This site on D-aminoacyl-tRNA deacylase from Azobacteroides pseudotrichonymphae genomovar. CFP2 poses a mixed chemical problem. Its strands and loops set oily side chains beside amides and positive charges, and a binder has to cover the former without leaving the latter short of partners. All structures and binding outcomes here come from computer prediction, and none is measured in a laboratory.

Target: MRVVIQRVLKASVTINHQLKSSIGQGLLIFLGIEENDKQEDIDFLVKKIVNLRIFNDNKGAMNRSLLDIEGELLCVSQFTLFASTKKGNRPSYIRASKSEKAIPLYEKFCATISSAMSKIIQTGTFKTNMKIKLINDGPVTICIDSKNRE

Starting binder: GADDRRAKQAARFRLADEDGDPAAFVRLRVTLKDGKITKSAEVKNESPGASVKVSASAKVEDGAVTATFNIEYYENGELEFSRTIEQTQPLR

This 92-residue minibinder lays its sixth strand alongside target residues M130 to N136, joined by backbone hydrogen bonds. Mutations always refer to the binder, and each design is compared with the parent, the best design so far.

## Design 1

Q: Does R12S/D21N/S55A cost us any predicted binding?

A: Yes, a great deal. In the parent, R12 on strand 1 only grazes target Q78, while loop residue D21 and strand 4's S55 have no lasting contact. The variant cannot be placed reliably, and those sparse contacts do not explain why.

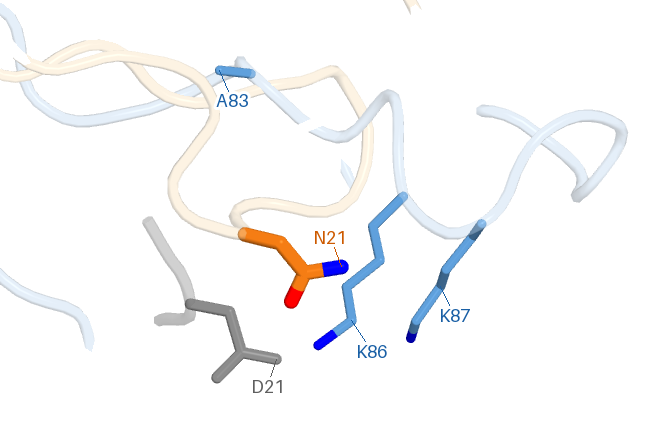
D21N overlaid on the parent's pose near target A83, K86 and K87, with the old side chain gray, the new orange and target residues blue. Throughout, dashed lines are the polar contacts of just the one model drawn; the discussion ignores those that don't recur across predictions.

## Design 2

Q: How does R12S/R83M/I85Y change predicted binding?

A: It boosts binding, and this becomes the parent. On strand 6, I85 touches target F30; Y85 also reaches target I132 and L134 and hydrogen-bonds to Q6. M83 gives up arginine's bond to the target S77 backbone but lies against target F79 and I132. S12 makes no lasting contact. The binder moves, and its S82 gains a backbone bond to target M130. Fuller coverage of the oily patch plausibly helps, though no mutation is isolated.

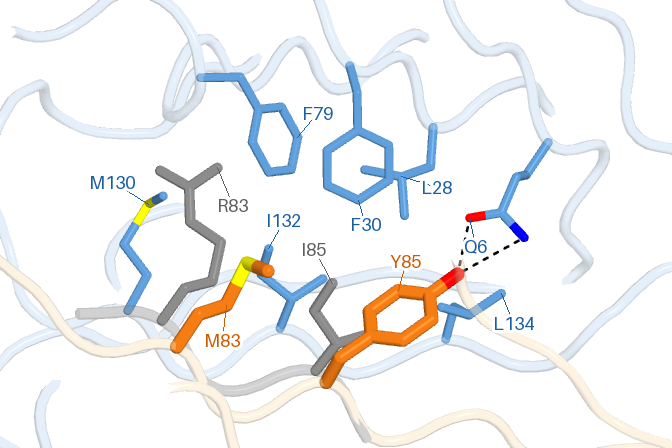
I85Y and R83M with target Q6, F30, F79, I132 and L134.

## Design 3

Q: Is E80H/T84Q/E86R predicted to be the better binder?

A: No, it is predicted to be worse. Strand 6 positions 84 and 86 keep their backbone pairing, and 80 stays uninvolved. However, R86 puts a positive charge beside target K133, a likely source of repulsion, and binder S82 loses its bond to target M130.

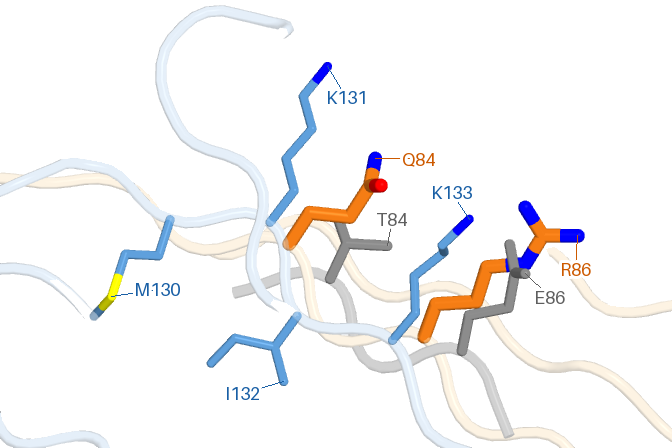
E86R and T84Q beside target M130 to K133.

## Design 4

Q: Does F81V/M83F/T88I cost us anything in modelled binding?

A: No, binding holds about level, and the parent stays. I88 keeps threonine's backbone bonds and its contact with target I135. V81 loses only glancing contacts, while F83 slips off target F79 and I132. A new salt bridge from binder E86 to target K133 may compensate.

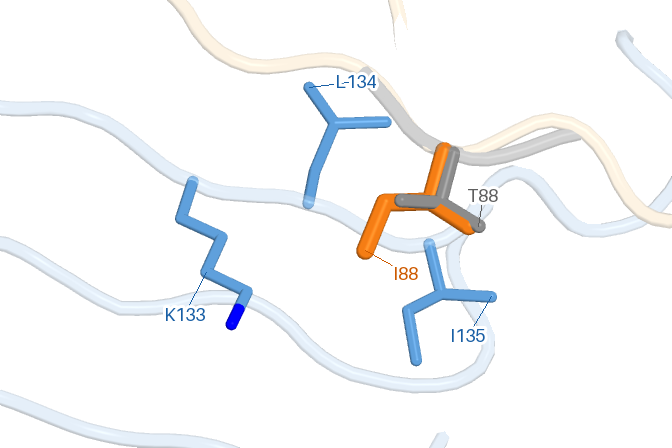
T88I with target K133, L134 and I135.

## Design 5

Q: What does F13Y/Y73L/E78N do to predicted binding?

A: It erodes binding severely. On strand 1, F13 rests against target F30, whereas Y13 meets target L81 and A83 in a shifted pose. The added hydroxyl may suit the oily patch poorly. Position 73 stays out of contact, and 78 loses a faint touch on target K86. Strand 1 gains backbone bonds to target T80 and S84, but binder S82 loses its bond to target M130.

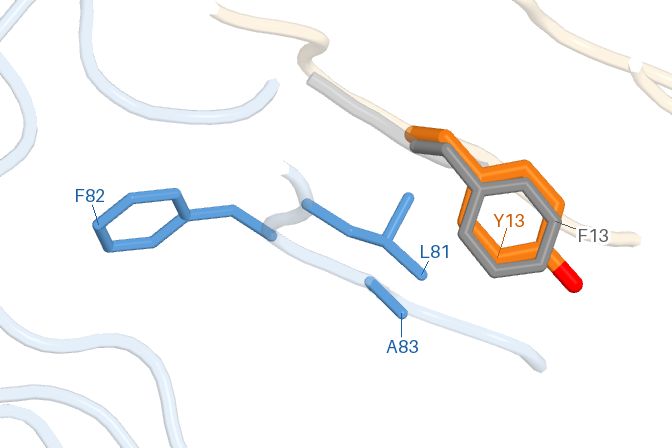
F13Y near target L81, F82 and A83, with the old binder overlaid on the new pose.

## Design 6

Q: Should we expect R14W/L15Q/E75F to bind better?

A: No, the prediction is worse. None of these positions has a lasting contact in the parent. Now W14 lies against target V4 and T80, bonding to the T80 backbone, and Q15 also touches T80; F75 stays clear. The binder shifts and its S82 loses the bond to target M130, so the new contacts may come at the expense of fit elsewhere.

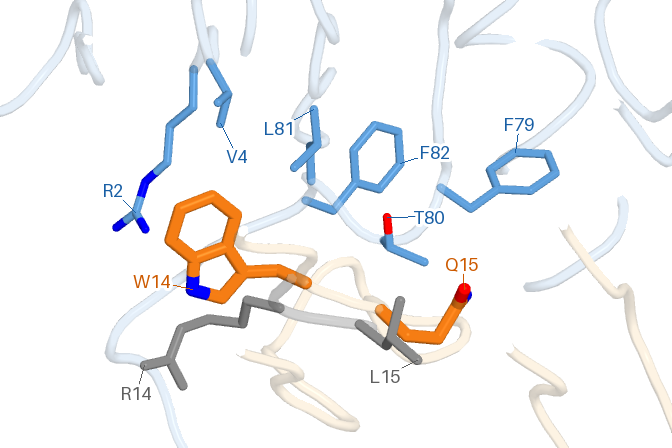
R14W and L15Q with target R2, V4 and F79 to F82.

## Design 7

Q: Is any predicted binding lost with D17E/D19T/E78M?

A: Yes, binding is lost. In the loop after strand 1, E17 newly touches target F79, and T19 trades a backbone bond with target K98 for contact with target L81 and F82. M78 touches nothing. As the binder moves, its M83 leaves target I132 and its Y85 leaves target Q6 and L134, probably a poor exchange.

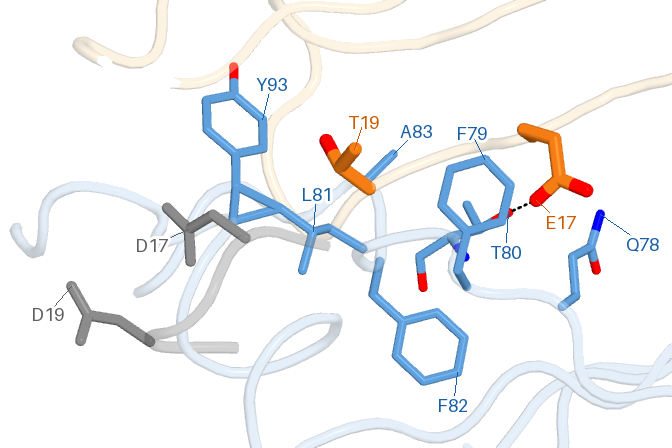
D19T and D17E near target Q78 to A83, with the old binder overlaid on the new pose.

## Design 8

Q: How does G20V/E75V/T84R change modelled binding?

A: It weakens binding sharply. R84 keeps threonine's backbone pairing but brings its positive charge close to target K131, and binder Q87 loses its bond to target Q6 in the altered pose. Neither new valine engages the target. Repulsion may contribute, but neutral Q84 also appears in a weaker design, so the compact threonine itself may matter.

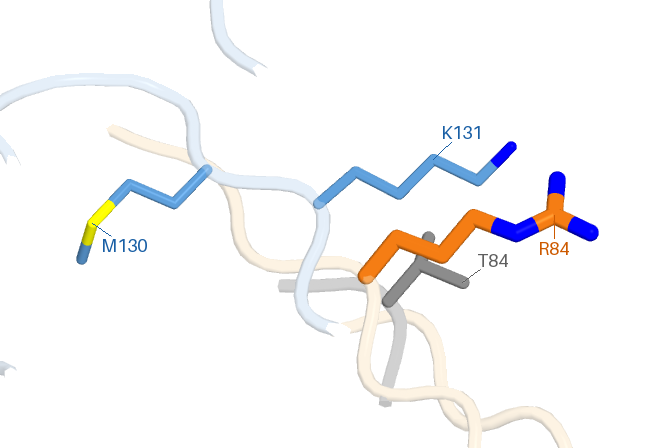
T84R beside target M130 and K131.

## Design 9

Q: Is R14E/E18R/E86Q the better binder in the prediction?

A: No, it comes out worse. E14 just brushes target V4, and R18 exchanges faint contacts with target S84 and K98 for one with target R2. Q86 keeps the backbone pairing but removes the negative charge beside target K133. That may outweigh binder Q87's new bond to target N136.

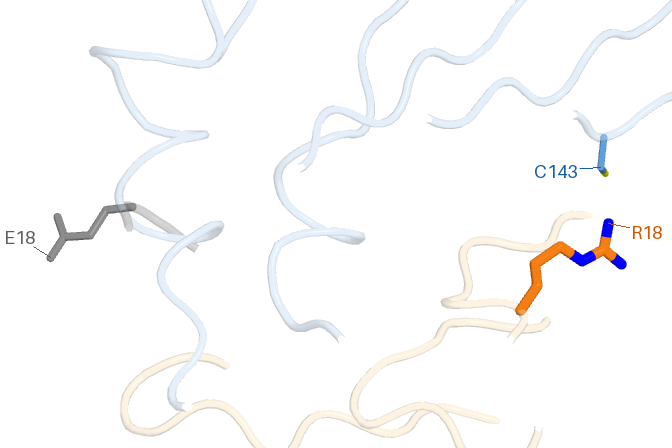
E18R with target C143, the old binder overlaid on the new pose.

## Design 10

Q: Does F13D/R14Q/L15K cost us predicted binding?

A: Yes, binding drops. Replacing the F13 ring with a small charged group removes its contact with target F30. The binder adopts a different pose, with Q14 against target F82 and C143 and K15 unengaged. As in design 5, losing phenylalanine is a reasonable suspect.

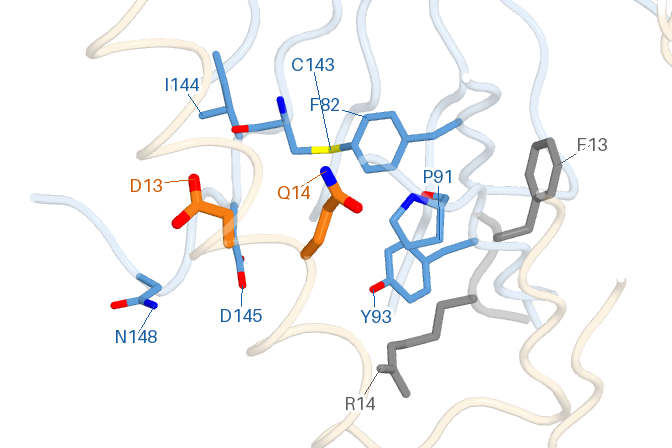
R14Q and F13D near target F82, P91, Y93 and C143, with the old binder overlaid on the new pose.

## Design 11

Q: What does R14T/D21N/V65L do to predicted binding?

A: It strengthens binding, making this the new parent. Where R14 has no lasting contact, T14 bonds backbone to backbone with target F82 and nestles against target P91 and I94. N21 gains a hydrogen bond to target R95, while L65 stays clear. The binder resettles, with its S12 pairing with target S84 and its F13 adding target L81 and A83, although its S82 loses the bond to target M130. Threonine favors strands and may help seat strand 1, but the mutations share the credit.

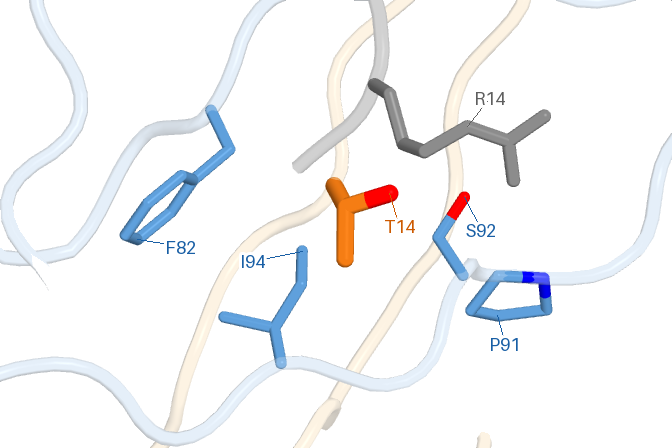
R14T with target F82, P91, S92 and I94.

## Design 12

Q: Is K8R/N70D/P90L predicted to bind better?

A: No, it is comparable, so the parent stays. Positions 8 and 70 remain out of contact, and L90, at the end of strand 6, covers target I135 as proline does. Binder Q87 gains contact with target N136, while binder Q89 loses its bond to target G138.

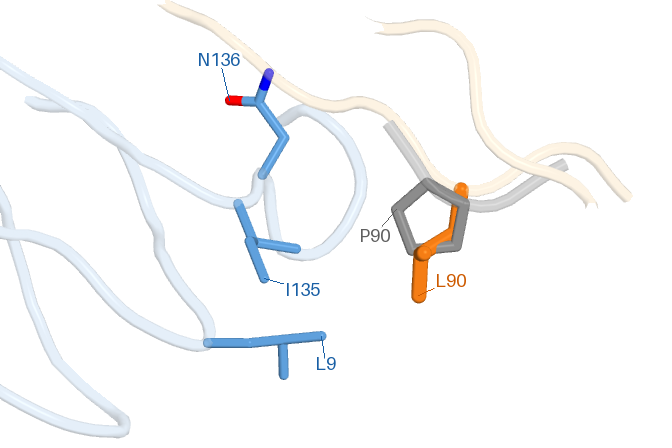
P90L with target L9, I135 and N136.

## Design 13

Q: Does D19Q/S82L/E86Y cost anything in predicted binding?

A: Yes, the loss is large. L82 gains a backbone bond to target M130 but lacks serine's hydroxyl for bonding to target N129. Y86 spreads across target K131 and K133 without a complementary charge, and Q19 merely skims a target loop. Binder Q87 also loses its bond to target N136. Polar partners seem more useful here than bulk.

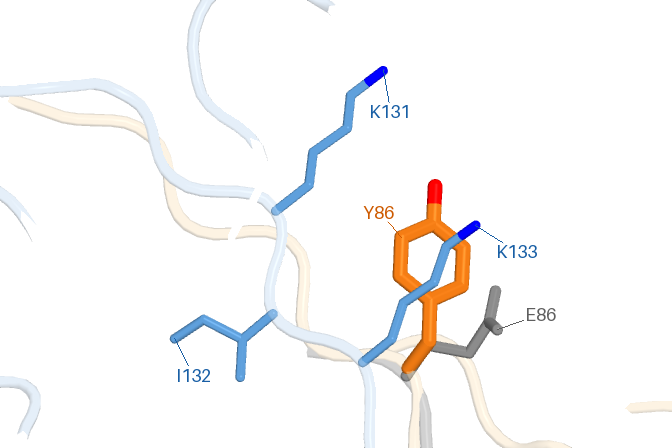
E86Y beside target K131, I132 and K133.

## Design 14

Q: How does F13M/Y85G/Q87E change expected binding?

A: It erodes binding drastically, leaving no trustworthy pose. The parent's F13 and Y85 both cover target F30, and its Y85 and Q87 both hydrogen-bond to target Q6. The mutations remove both rings and turn an amide into an acid, which probably dismantles the center of the interface.

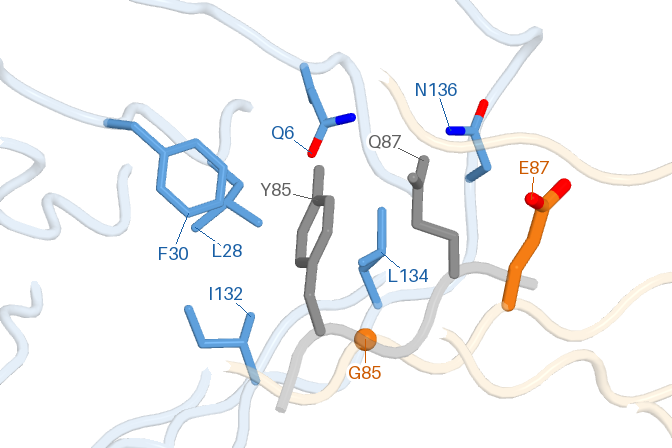
Y85G and Q87E with target Q6, F30, I132, L134 and N136.

## Design 15

Q: Is A16V/D19E/Q89M modelled as the better binder?

A: No, it is far worse. V16 loses alanine's backbone bond to target T80, and binder S12 and T14 also come unpaired as the pose moves. Perhaps the branched side chain crowds strand 1. M89 loses glutamine's bond to target G138 and its contact with target P139, while E19 only grazes target R2.

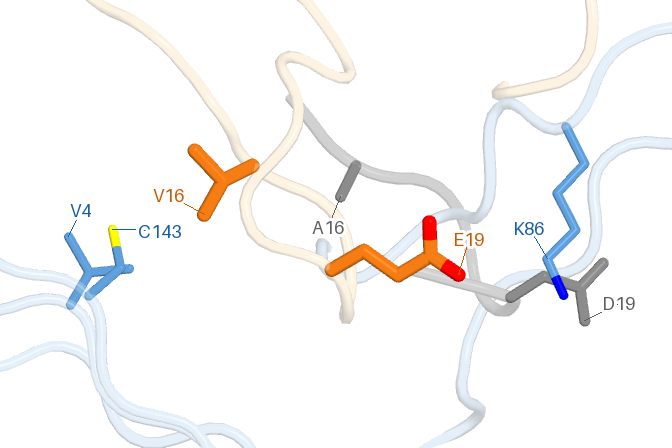
A16V and D19E with target V4, K86 and C143, the old binder overlaid on the new pose.

## Design 16

Q: Do we give up predicted binding with P22A/M83I/Q89F?

A: Yes, a lot. The loop's P22 sits against target P91 and I94, but A22 hardly reaches that surface. I83 meets target Q78 instead of L81 and I132. F89 touches target N136 and P139 but lacks the amide that bonds to G138. Binder S82 and Q87 lose hydrogen bonds too, so the damage appears widespread.

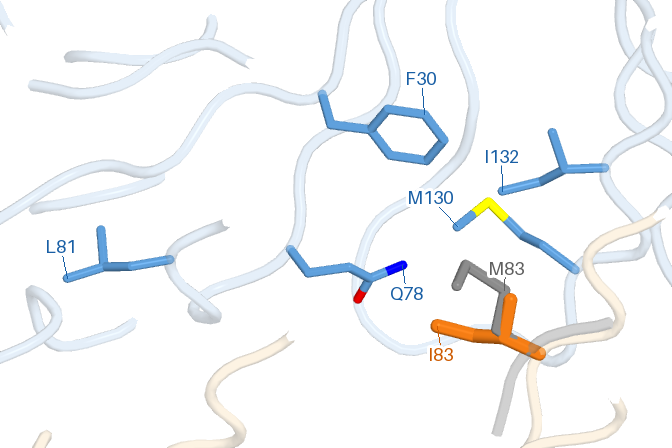
M83I with target F30, Q78, L81, M130 and I132.

## Design 17

Q: What does F25A/S82N/Y85K do to modelled binding?

A: It reduces binding greatly, and no reliable pose emerges. A25 removes the strand 2 ring that touches target P91, and N82 replaces the serine bonded to target N129. In the parent's pose, K85 would bring a charge among target F30, I132 and L134, which is likely costly.

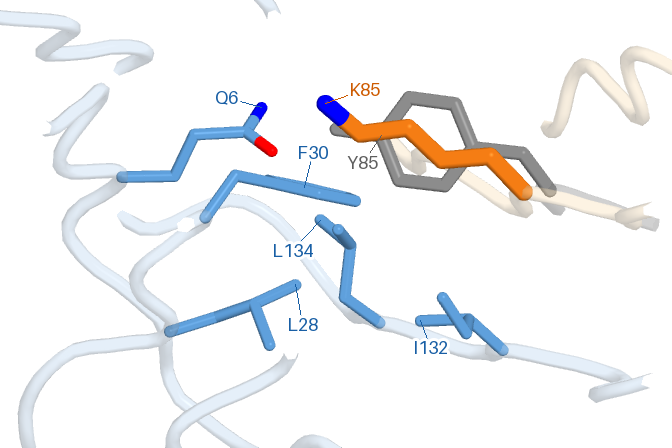
Y85K overlaid on the parent's pose among target Q6, L28, F30, I132 and L134.

## Design 18

Q: Is T14I/L15K/Y85N predicted to be the better binder?

A: No, it is much worse. I14 still touches target P91 but loses the backbone bond to target F82, and K15 moves from target L81 to F79. N85 touches target L81 in place of tyrosine's partners, and binder S12 comes unpaired. Asparagine is probably too small to span the oily patch.

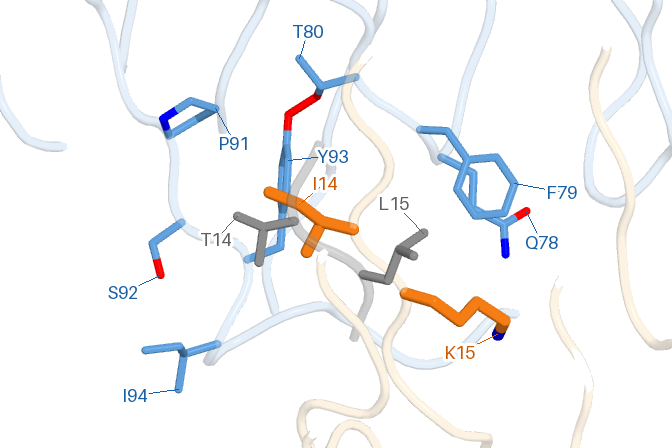
T14I and L15K with target Q78 to T80 and P91 to I94.

## The resulting binder

Design 11 is the best overall. It carries R12S/R14T/D21N/V65L/R83M/I85Y, has a confidently modelled interface and is predicted to bind far better than the start.

Final binder: GADDRRAKQAASFTLADEDGNPAAFVRLRVTLKDGKITKSAEVKNESPGASVKVSASAKVEDGALTATFNIEYYENGELEFSMTYEQTQPLR

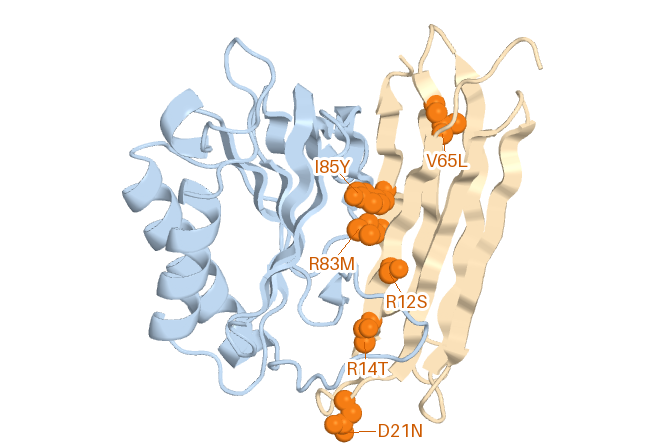
The final complex, with the target pale blue, the binder pale orange and side chains that differ from the start as orange spheres.

The predictions favor backbone pairing along two stretches: binder 84, 86 and 88 with target M130 to N136, and binder 12, 14 and 16 with target S84, F82 and T80. Because mutations come in groups, the side-chain preferences are inferences.

The oily patch around target F30, L81, I132 and L134 appears to want phenylalanine at binder 13 and tyrosine at 85, whose hydroxyl can reach target Q6. Methionine fits at 83, though phenylalanine appears in a comparable design. Binder T14, P22 and F25 cover target P91, and a small residue seems to suit 16.

At the polar margins, the predictions favor binder S82 for target N129, Q87 for target Q6 and N136, Q89 for target G138, and T84 and E86 beside target K131 and K133. Binder 88 and 90 tolerate aliphatic replacements. The predictions disfavor positive charge at 84 or 86, small or charged residues at 13 or 85, and extra contacts gained by pulling either strand out of place.